Side-chain changes in a minibinder for a plant acyl carrier protein

The target, an acyl carrier protein from a flowering plant: MQAARNAIRLLRSFPPPPPAALVWVPAGSRRVSSQASAAAVLLEKQEVTDRVLDLLRSCPFIDPSKVSPTANFKNDLQLDMLDNVQVMVAVEEEFAVEIPNSEADKISSAAHLIDYIAAHPQAK

The starting binder, of 86 residues: SSPAFRAIARLLLALLRKILRGEVGEEEAVRRLQEIAAEYRREASGMSLDEIREAVRIMRGVQRIIASGDEAAAKRLIRRVERALQ

The predicted pose of the binder on its target:
């Protein structure tokens, strides 16, 4: 009985952002980061860090004051399983990668995620 | 695919078709997507991790389509959902 009520309350944290956010497109945001150096195999770790932290701060179910390059998803950001899936899907879309479930299960912190993406040859 | 996933996928497919046909405006489409997301969280315990990830990908795709009005993206997402229901 109580579990069903808690699940309903969690779902209120999944609303889509207002459409006005669509016009918020800073140069370089949400697009391929490659430029004149087309041979870049890996993203710079600082760029990955900045983009991961911005993504985490944008999540309505994350307290932005708890976001850091080392934040633990469960312990510091208090993500439940459904929240974690939403974050990982958002990460896949941000960097244009697919993260297999076996790899996603190993990623428990922002530091781990940053290292995974920075080492990913197809991340953009 | 689980009955829980199919229930959510059918709701998303119906919404996508209404958006593509112009039968719902942006504000109503957002409201309907929020209702589907609420149902998704009730049904998620009956889904596999792969199905949960797919449902989240589809819902995020619908959100982008509502925001952009991109008809080609809507048609592509409809085909993806139809395949997931096979």
């Amino acid at each position: 009985m109580q579990a069903a009520r808690n699940a309903i309350r969690l779902l209120r944290s999944f609303p889509p952002p207002p459409p006005a956010a669509l016009v918020w497109v800073p140069a370089g945001s949400r697009r391929v980061s490659s430029q004149a150096s087309a041979a870049a195999v890996l993203l710079e770790k600082q760029e990955v860090t900045d983009r991961v932290l911005d993504l985490l701060r944008s999540c309505p179910f994350i307290d932005p004051s708890k976001v850091s390059p080392t934040a633990n998803f469960k312990n510091d950001l208090q993500l439940d399983m459904l929240d974690n899936v939403q974050v990982m899907v958002a990460v896949e879309e941000e960097f244009a990668v697919e993260i297999p479930n076996s790899e996603a299960d190993k990623i428990s912190s922002a530091a781990h995620l940053i290292d995974y993406i920075a080492a990913h040859p197809q991340a953009k | 695919s689980s009955p829980a996933f199919r229930a959510i996928a059918r709701l998303l497919l119906a919404l996508l078709r209404k958006i593509l046909r112009g039968e719902v405006g942006e504000e109503e489409a957002v409201r309907r997507l929020q209702e589907i997301a609420a149902e998704y969280r009730r049904e998620a315990s009956g889904m596999s991790l792969d199905e949960i990830r797919e449902a989240v990908r589809i819902m995020r795709g619908v959100q982008r389509i509502i925001a952009s009005g991109d008809e080609a993206a809507a048609k592509r997402l409809i085909r993806r959902v139809e395949r997931a229901l096979q």

The site is a mostly helical stretch of the target, where hydrophobic Met81, Leu82, Val85 and Val89 lie between acidic Asp80 and Asp83 at one end and Glu92 and Glu93 at the other, with Asn101 nearby. The binder faces it with helices 2 and 3. Every structure, gain, loss and tie described here is a computational estimate, not a measurement. Each trial changes the reference, meaning the best binder so far.

Trial 1. Does the p.Arg57His variant bind the target less well than the reference?

Prediction: Yes, less well. Arg57, on helix 3, lies against target Val89 and forms a salt bridge with Glu92. Histidine is shorter and mostly uncharged, so it probably cannot replace that bridge, but the variant's placement is too uncertain to read its contacts.

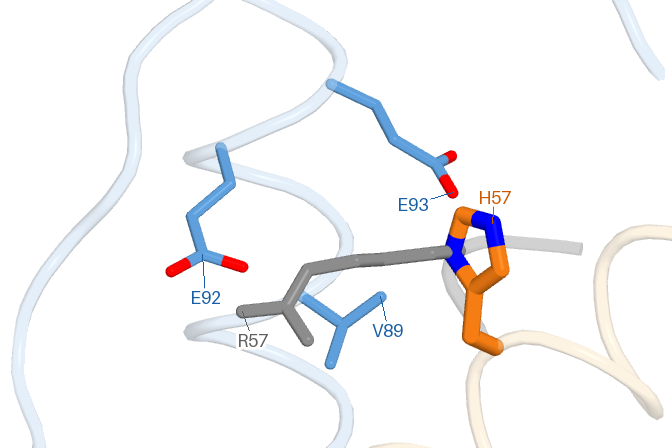
The p.Arg57His change, old side chain gray and new orange, with target Val89, Glu92 and Glu93 in blue. Only one of the repeated predictions is pictured each time, with dashes for its possible hydrogen bonds; the description keeps to bonds found in a majority of the models.

Trial 2. How is binding affected by p.Ala38Asp with p.Ala67Asp?

Prediction: It isn't, really. The binder shifts, but neither position, on helices 2 and 3 respectively, keeps up contact with the target before or after. The added charges are not kept.

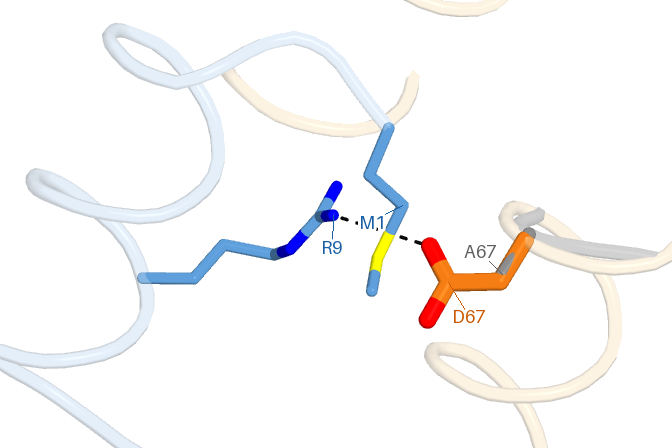
The p.Ala67Asp change with target Met1 and Arg9, the old binder overlaid on the new pose.

Trial 3. If we swap in p.Val30Ala and p.Tyr40Trp, does the binder hold the target any differently?

Prediction: Yes, it holds on far better. On helix 2, Tyr40 only grazes target Leu82, whereas Trp40 rests against Leu82 and Gln86. Position 30 goes from no lasting contact to brushing target Leu11. The larger ring plausibly covers more hydrophobic surface, though neither change is tested alone. Both enter the reference.

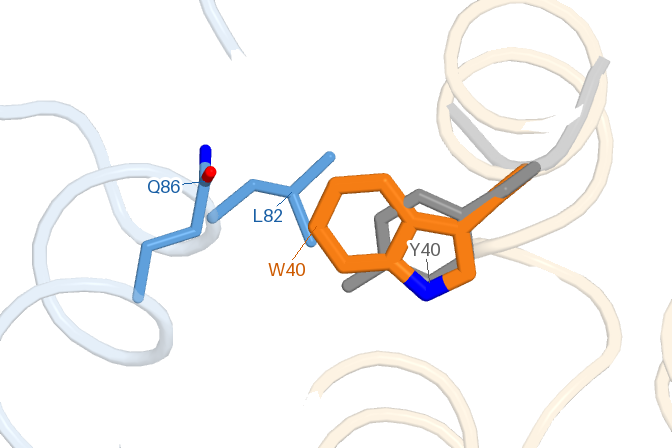
The p.Tyr40Trp change with target Leu82 and Gln86, the old binder overlaid on the new pose.

Trial 4. Does p.Ile52Leu weaken binding?

Prediction: No, it binds better. This helix 3 residue trades target Leu82 and Val85 for Met81 and Leu82, and in the shifted pose binder Arg53 reaches target Val89. Leucine branches farther from the backbone than isoleucine, which may let the helix settle more snugly. Leu52 is carried forward.

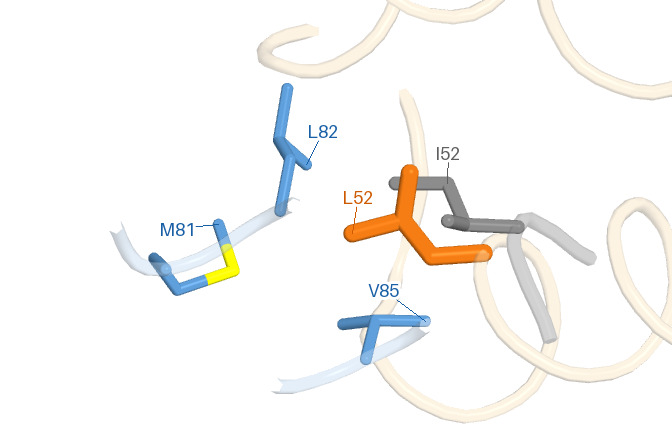
The p.Ile52Leu change with target Met81, Leu82 and Val85.

Trial 5. How is binding affected by p.Ala37Leu, p.Leu52Tyr and p.Arg60Thr together?

Prediction: Very negatively. Leu37 on helix 2 gains contact with target Leu11 and Phe14, and Tyr52 exchanges target Met81 for Val85. Thr60 on helix 3 still touches target Glu93 but cannot form arginine's salt bridge. As the binder moves, its Arg53 gains a bridge to target Asp105, but its Trp40 leaves Leu82 and Gln86 and its Arg41 leaves Asp80. Lost charge and added bulk may both contribute. The reference stands.

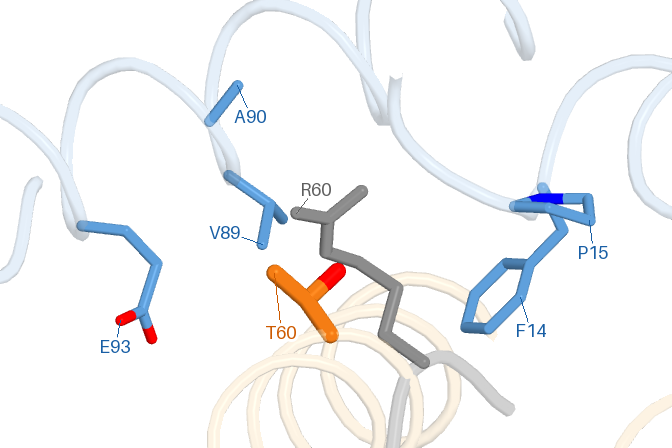
The p.Arg60Thr change with target Val89, Ala90 and Glu93.

Trial 6. With p.Ala37Leu, p.Leu49Met and p.Glu71Lys, does the binder hold on any differently?

Prediction: Yes, it holds on better. On helix 3, Met49 keeps leucine's contact with target Asn101 and adds Val85, perhaps because its flexible chain reaches farther. Position 37 moves from skimming target Phe14 to skimming Gln86, and position 71 on helix 4 stays clear. The credit cannot be divided, and all three changes join the reference.

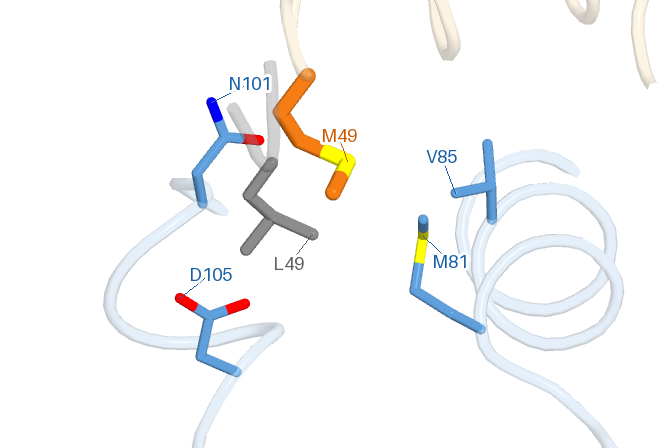
The p.Leu49Met change with target Val85 and Asn101.

Trial 7. Does the variant with p.Glu27Gly and p.Arg41Tyr bind less well?

Prediction: Yes, less well. On helix 2, Arg41 forms salt bridges with target Asp80 and Asp83. Tyr41 keeps the contact with Leu82 and hydrogen-bonds to Asp83 and Gln86, but a neutral ring probably suits this acidic end less. Position 27 is off the interface, although glycine could loosen its helix. Neither change is kept.

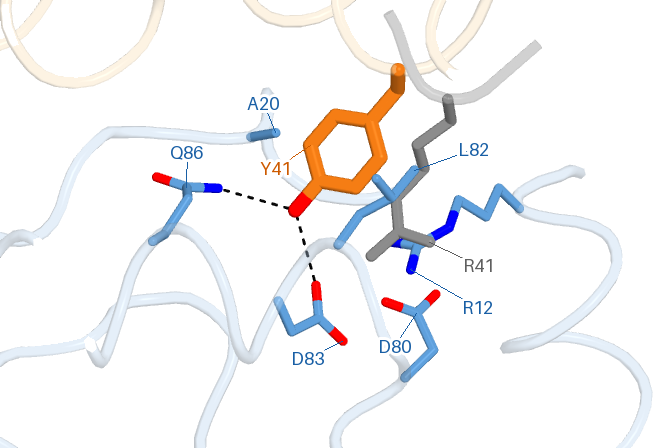
The p.Arg41Tyr change with target Asp80, Leu82, Asp83 and Gln86.

Trial 8. How is binding affected by p.Arg57Lys with p.Arg60Val?

Prediction: Negatively, by a large margin. Lys57 preserves the contact with target Val89 and the bridge to Glu92. Val60 still touches target Glu93 but gives up the bridge, along with Val89 and Ala90. That makes position 60 the likelier cause, without clearing the lysine. The reference stays.

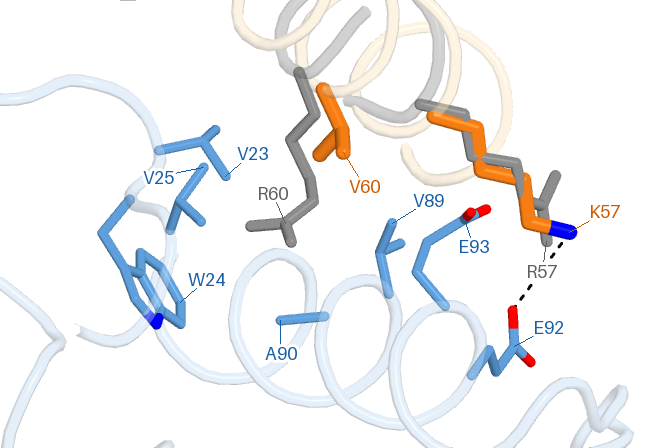
The p.Arg57Lys and p.Arg60Val changes with target Val89, Ala90, Glu92 and Glu93.

Trial 9. If we swap in p.Ile58Val and p.Gln63Gly, is the hold any different?

Prediction: Not really, it is much as before. Although the pose moves, these helix 3 positions have no lasting target contact in either form, so trimming them seems to cost little. The reference is unchanged.

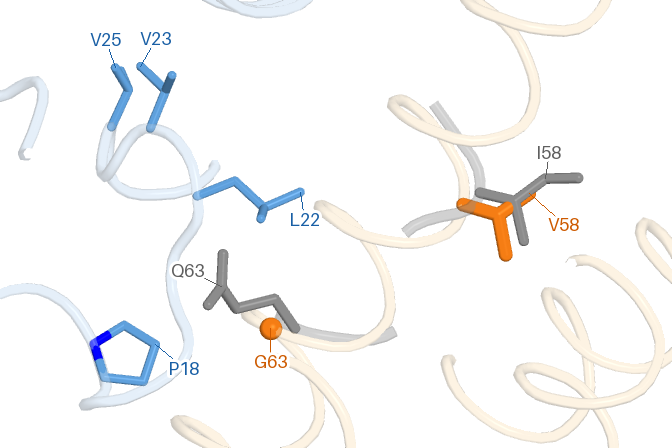
The p.Ile58Val and p.Gln63Gly changes with target Leu22, Val23 and Val25.

Trial 10. Does the variant with p.Leu37Ser and p.Gln63Gly bind less well?

Prediction: No, about as well. Ser37 exchanges a faint contact with target Gln86 for a hydrogen bond to the backbone of Ala21, and Gly63 grazes target Val25. Binder Gln34 and Arg60 also gain backbone hydrogen bonds in that segment. These additions outside the main site bring no evident benefit, and the pair is set aside.

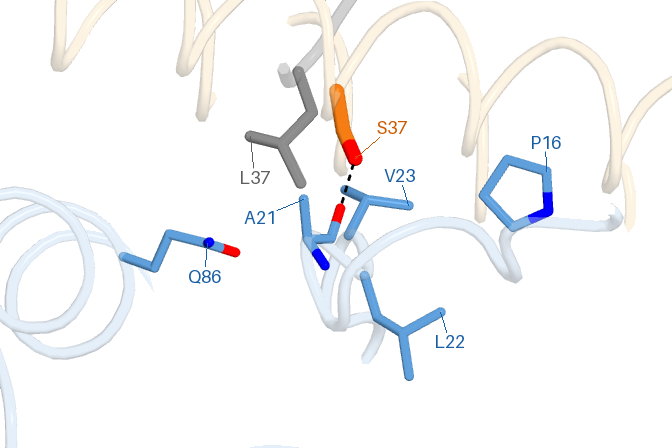
The p.Leu37Ser change with target Ala21 and Gln86.

Trial 11. How is binding affected by p.Arg60Glu?

Prediction: Very negatively. Arg60 lies across target Val89, Ala90 and Glu93, pairing its charge with Glu93, while Glu60 merely brushes Val89. The binder shifts, and its Val56 loses target Gln86. Repulsion in place of attraction is the likely explanation. Arg60 stays.

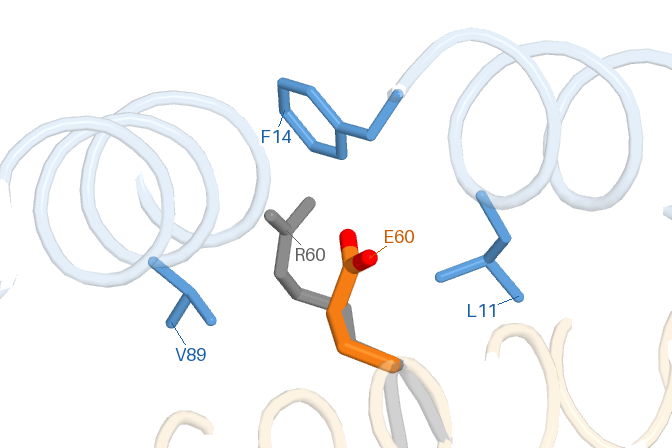
The p.Arg60Glu change with target Leu11, Phe14 and Val89, the old binder overlaid on the new pose.

Trial 12. With p.Arg53Met, p.Gln63Glu and p.Ala67Leu, does the binder hold on any differently?

Prediction: Yes, it loses some hold. On helix 3, Arg53 bridges to target Glu92 and hydrogen-bonds to Asn101 and the backbone of Ile99. Met53 instead nestles against target Val85, Met88 and Val89, while Glu63 and Leu67 pick up faint contacts near the target's N-terminus. Hydrophobic contact apparently fails to repay the lost polar network, though the other changes may contribute. None is kept.

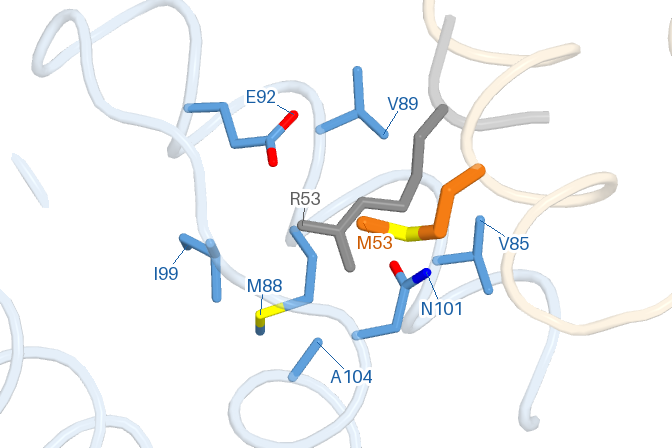
The p.Arg53Met change with target Val85, Met88, Val89, Glu92, Ile99 and Asn101.

Trial 13. Does the variant with p.Arg53Lys, p.Arg57Gln and p.Gln63Lys bind less well?

Prediction: Yes, far less well. Lys53 retains target Glu92 and the Ile99 backbone but loses Val89 and Asn101. Gln57 stays against target Val89 without a bridge to Glu92, and Lys63 meets target Phe14. The shift also pulls binder Trp40 off target Val85 and Gln86, and binder Ala44 off Leu82. Weaker anchoring on helix 3 may unsettle helix 2. The reference stands.

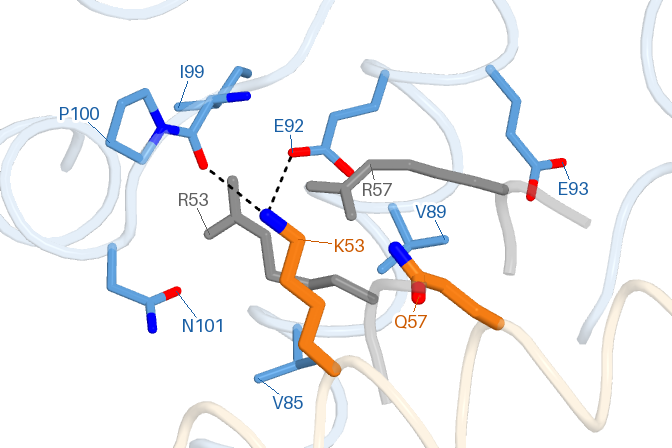
The p.Arg53Lys and p.Arg57Gln changes with target Val89, Glu92, Ile99 and Asn101.

Trial 14. How is binding affected by p.Glu27Phe?

Prediction: Hardly at all. Where Glu27 has no partner, Phe27 leans on target Pro16 and Pro17. Aromatic rings often sit well against prolines, but this contact lies away from the main site and earns no place in the reference.

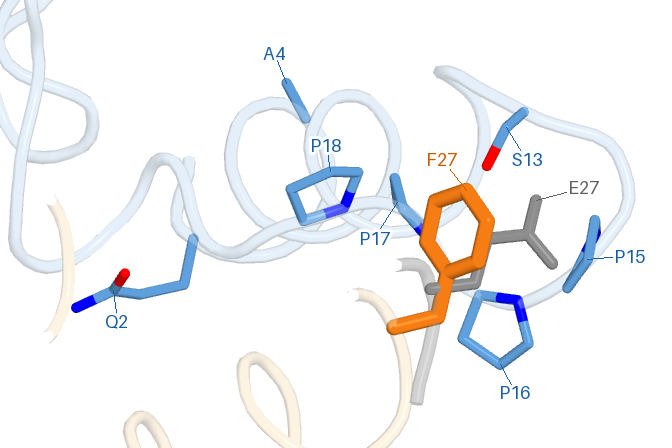
The p.Glu27Phe change with target Pro16 and Pro17.

Trial 15. If we swap in p.Gln34Trp, is the hold any different?

Prediction: Not really. The pose shifts, but neither side chain at this helix 2 position engages the target consistently. A large ring presumably needs a surface to cover, and Gln34 stays.

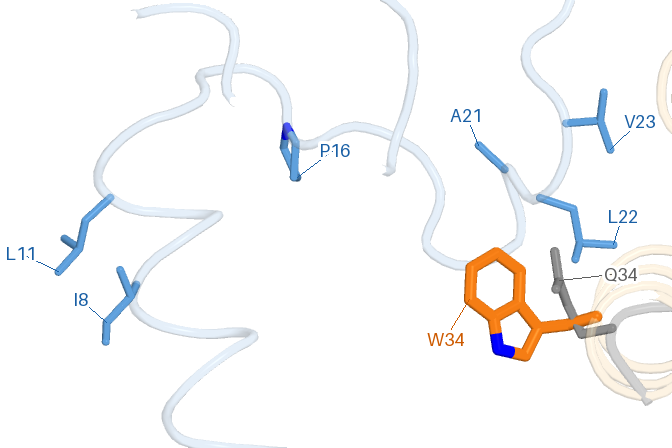
The p.Gln34Trp change with target Ala21, Leu22 and Val23.

Trial 16. Does the variant with p.Ala38Leu, p.Gln63Arg and p.Ala67Met bind less well?

Prediction: No, about as well. None of the original residues has a regular target partner, and neither does Leu38. Arg63 meets target Leu11 and Phe14 and hydrogen-bonds to the Leu11 backbone, while Met67 also reaches Leu11. Contacts with the N-terminal region again seem to add little, and the changes are dropped.

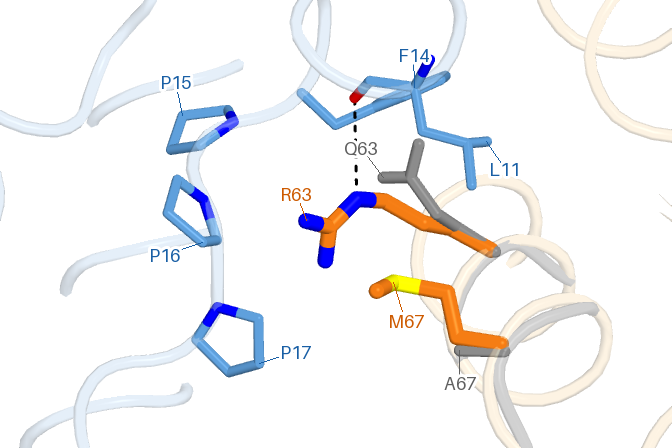
The p.Gln63Arg and p.Ala67Met changes with target Leu11 and Phe14, the old binder overlaid on the new pose.

Trial 17. How is binding affected by p.Leu37Met?

Prediction: It isn't, really. Both side chains only skim target Gln86, consistent with a tolerant position on the rim. Leu37 remains.

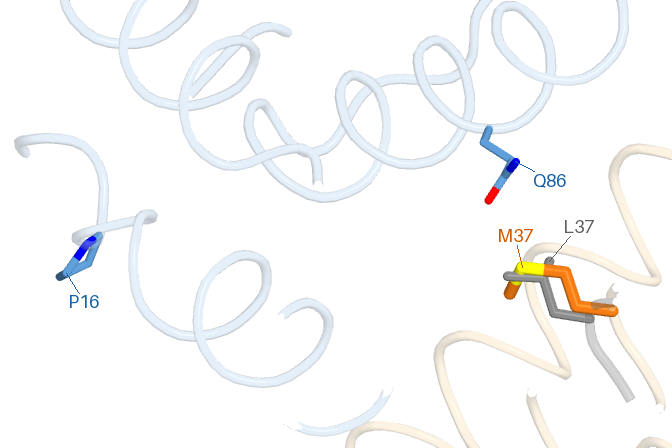
The p.Leu37Met change with target Pro16 and Gln86.

Trial 18. With p.Arg60Ile, does the binder hold on any differently?

Prediction: Yes, its hold weakens. Ile60 touches target Val89 and Glu93 but loses Ala90 and the salt bridge. Every replacement tried here lacks that bridge and is predicted to do worse, suggesting that nonpolar contact cannot substitute for the charge. Arg60 is retained.

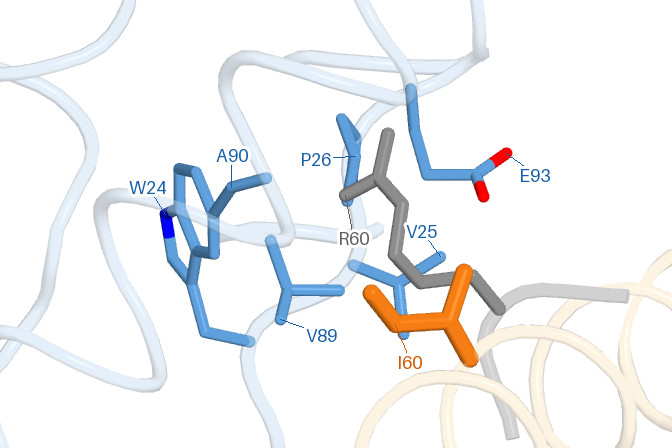
The p.Arg60Ile change with target Val89, Ala90 and Glu93.

Trial 19. Does p.Arg57His, made in the present reference, weaken binding?

Prediction: Yes, greatly. His57 stays against target Val89 but forms no bridge to Glu92. The binder moves, its Trp40 losing target Val85 and Gln86 and its Ala44 losing Leu82. The same losses accompany Gln57 in trial 13, which suggests that this bridge helps seat the whole binder. The reference stands.

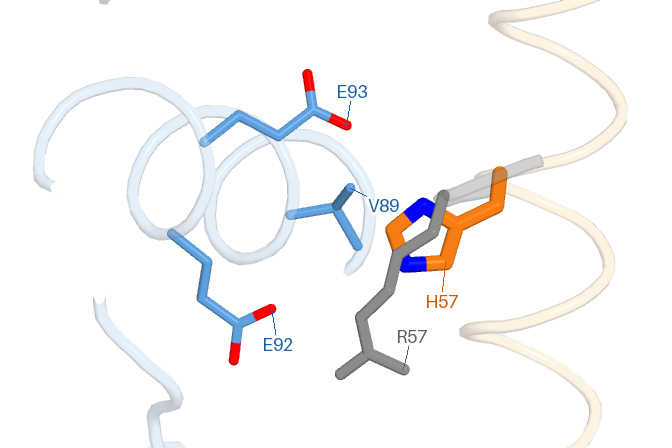
The p.Arg57His change with target Val89, Glu92 and Glu93.

The best design overall is the reference from trial 6, carrying p.Val30Ala, p.Ala37Leu, p.Tyr40Trp, p.Leu49Met, p.Ile52Leu and p.Glu71Lys. It is predicted to bind far better than the starting binder, with a confidently modelled interface.

Its sequence: SSPAFRAIARLLLALLRKILRGEVGEEEAARRLQEILAEWRREASGMSMDELREAVRIMRGVQRIIASGDKAAAKRLIRRVERALQ

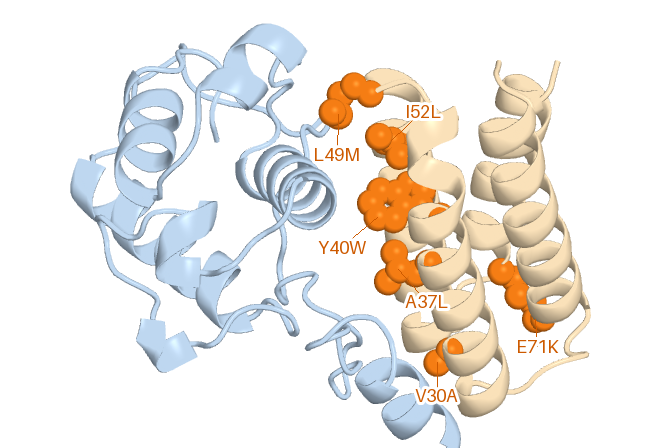
The final complex, target pale blue and binder pale orange, with side chains that differ from the start as orange spheres.

For this target, the predictions favor a hydrophobic center flanked by positive charge. In the center, binder Trp40 covers target Leu82, Val85 and Gln86, binder Ala44 and Leu52 meet Leu82, binder Val56 meets Gln86 and Val89, and binder Met49 spans Val85 and Asn101. Of the favorable changes, only Leu52 is tested alone.

Around that center, the predictions favor long, positive side chains: binder Arg41 for target Asp80 and Asp83, Arg53 and Arg57 for Glu92, and Arg60 for Glu93. Binder Arg53 also ties down the target loop at Ile99 and neighboring Asn101. Binder Asp50 and Arg64 add polar contacts to target Asn101 and Glu93 respectively, but are never varied.

The predictions argue against neutral or acidic replacements for the tested arginines, most directly at binder positions 57 and 60. They show no clear gain from enlarging peripheral side chains or reaching for the target's N-terminal region.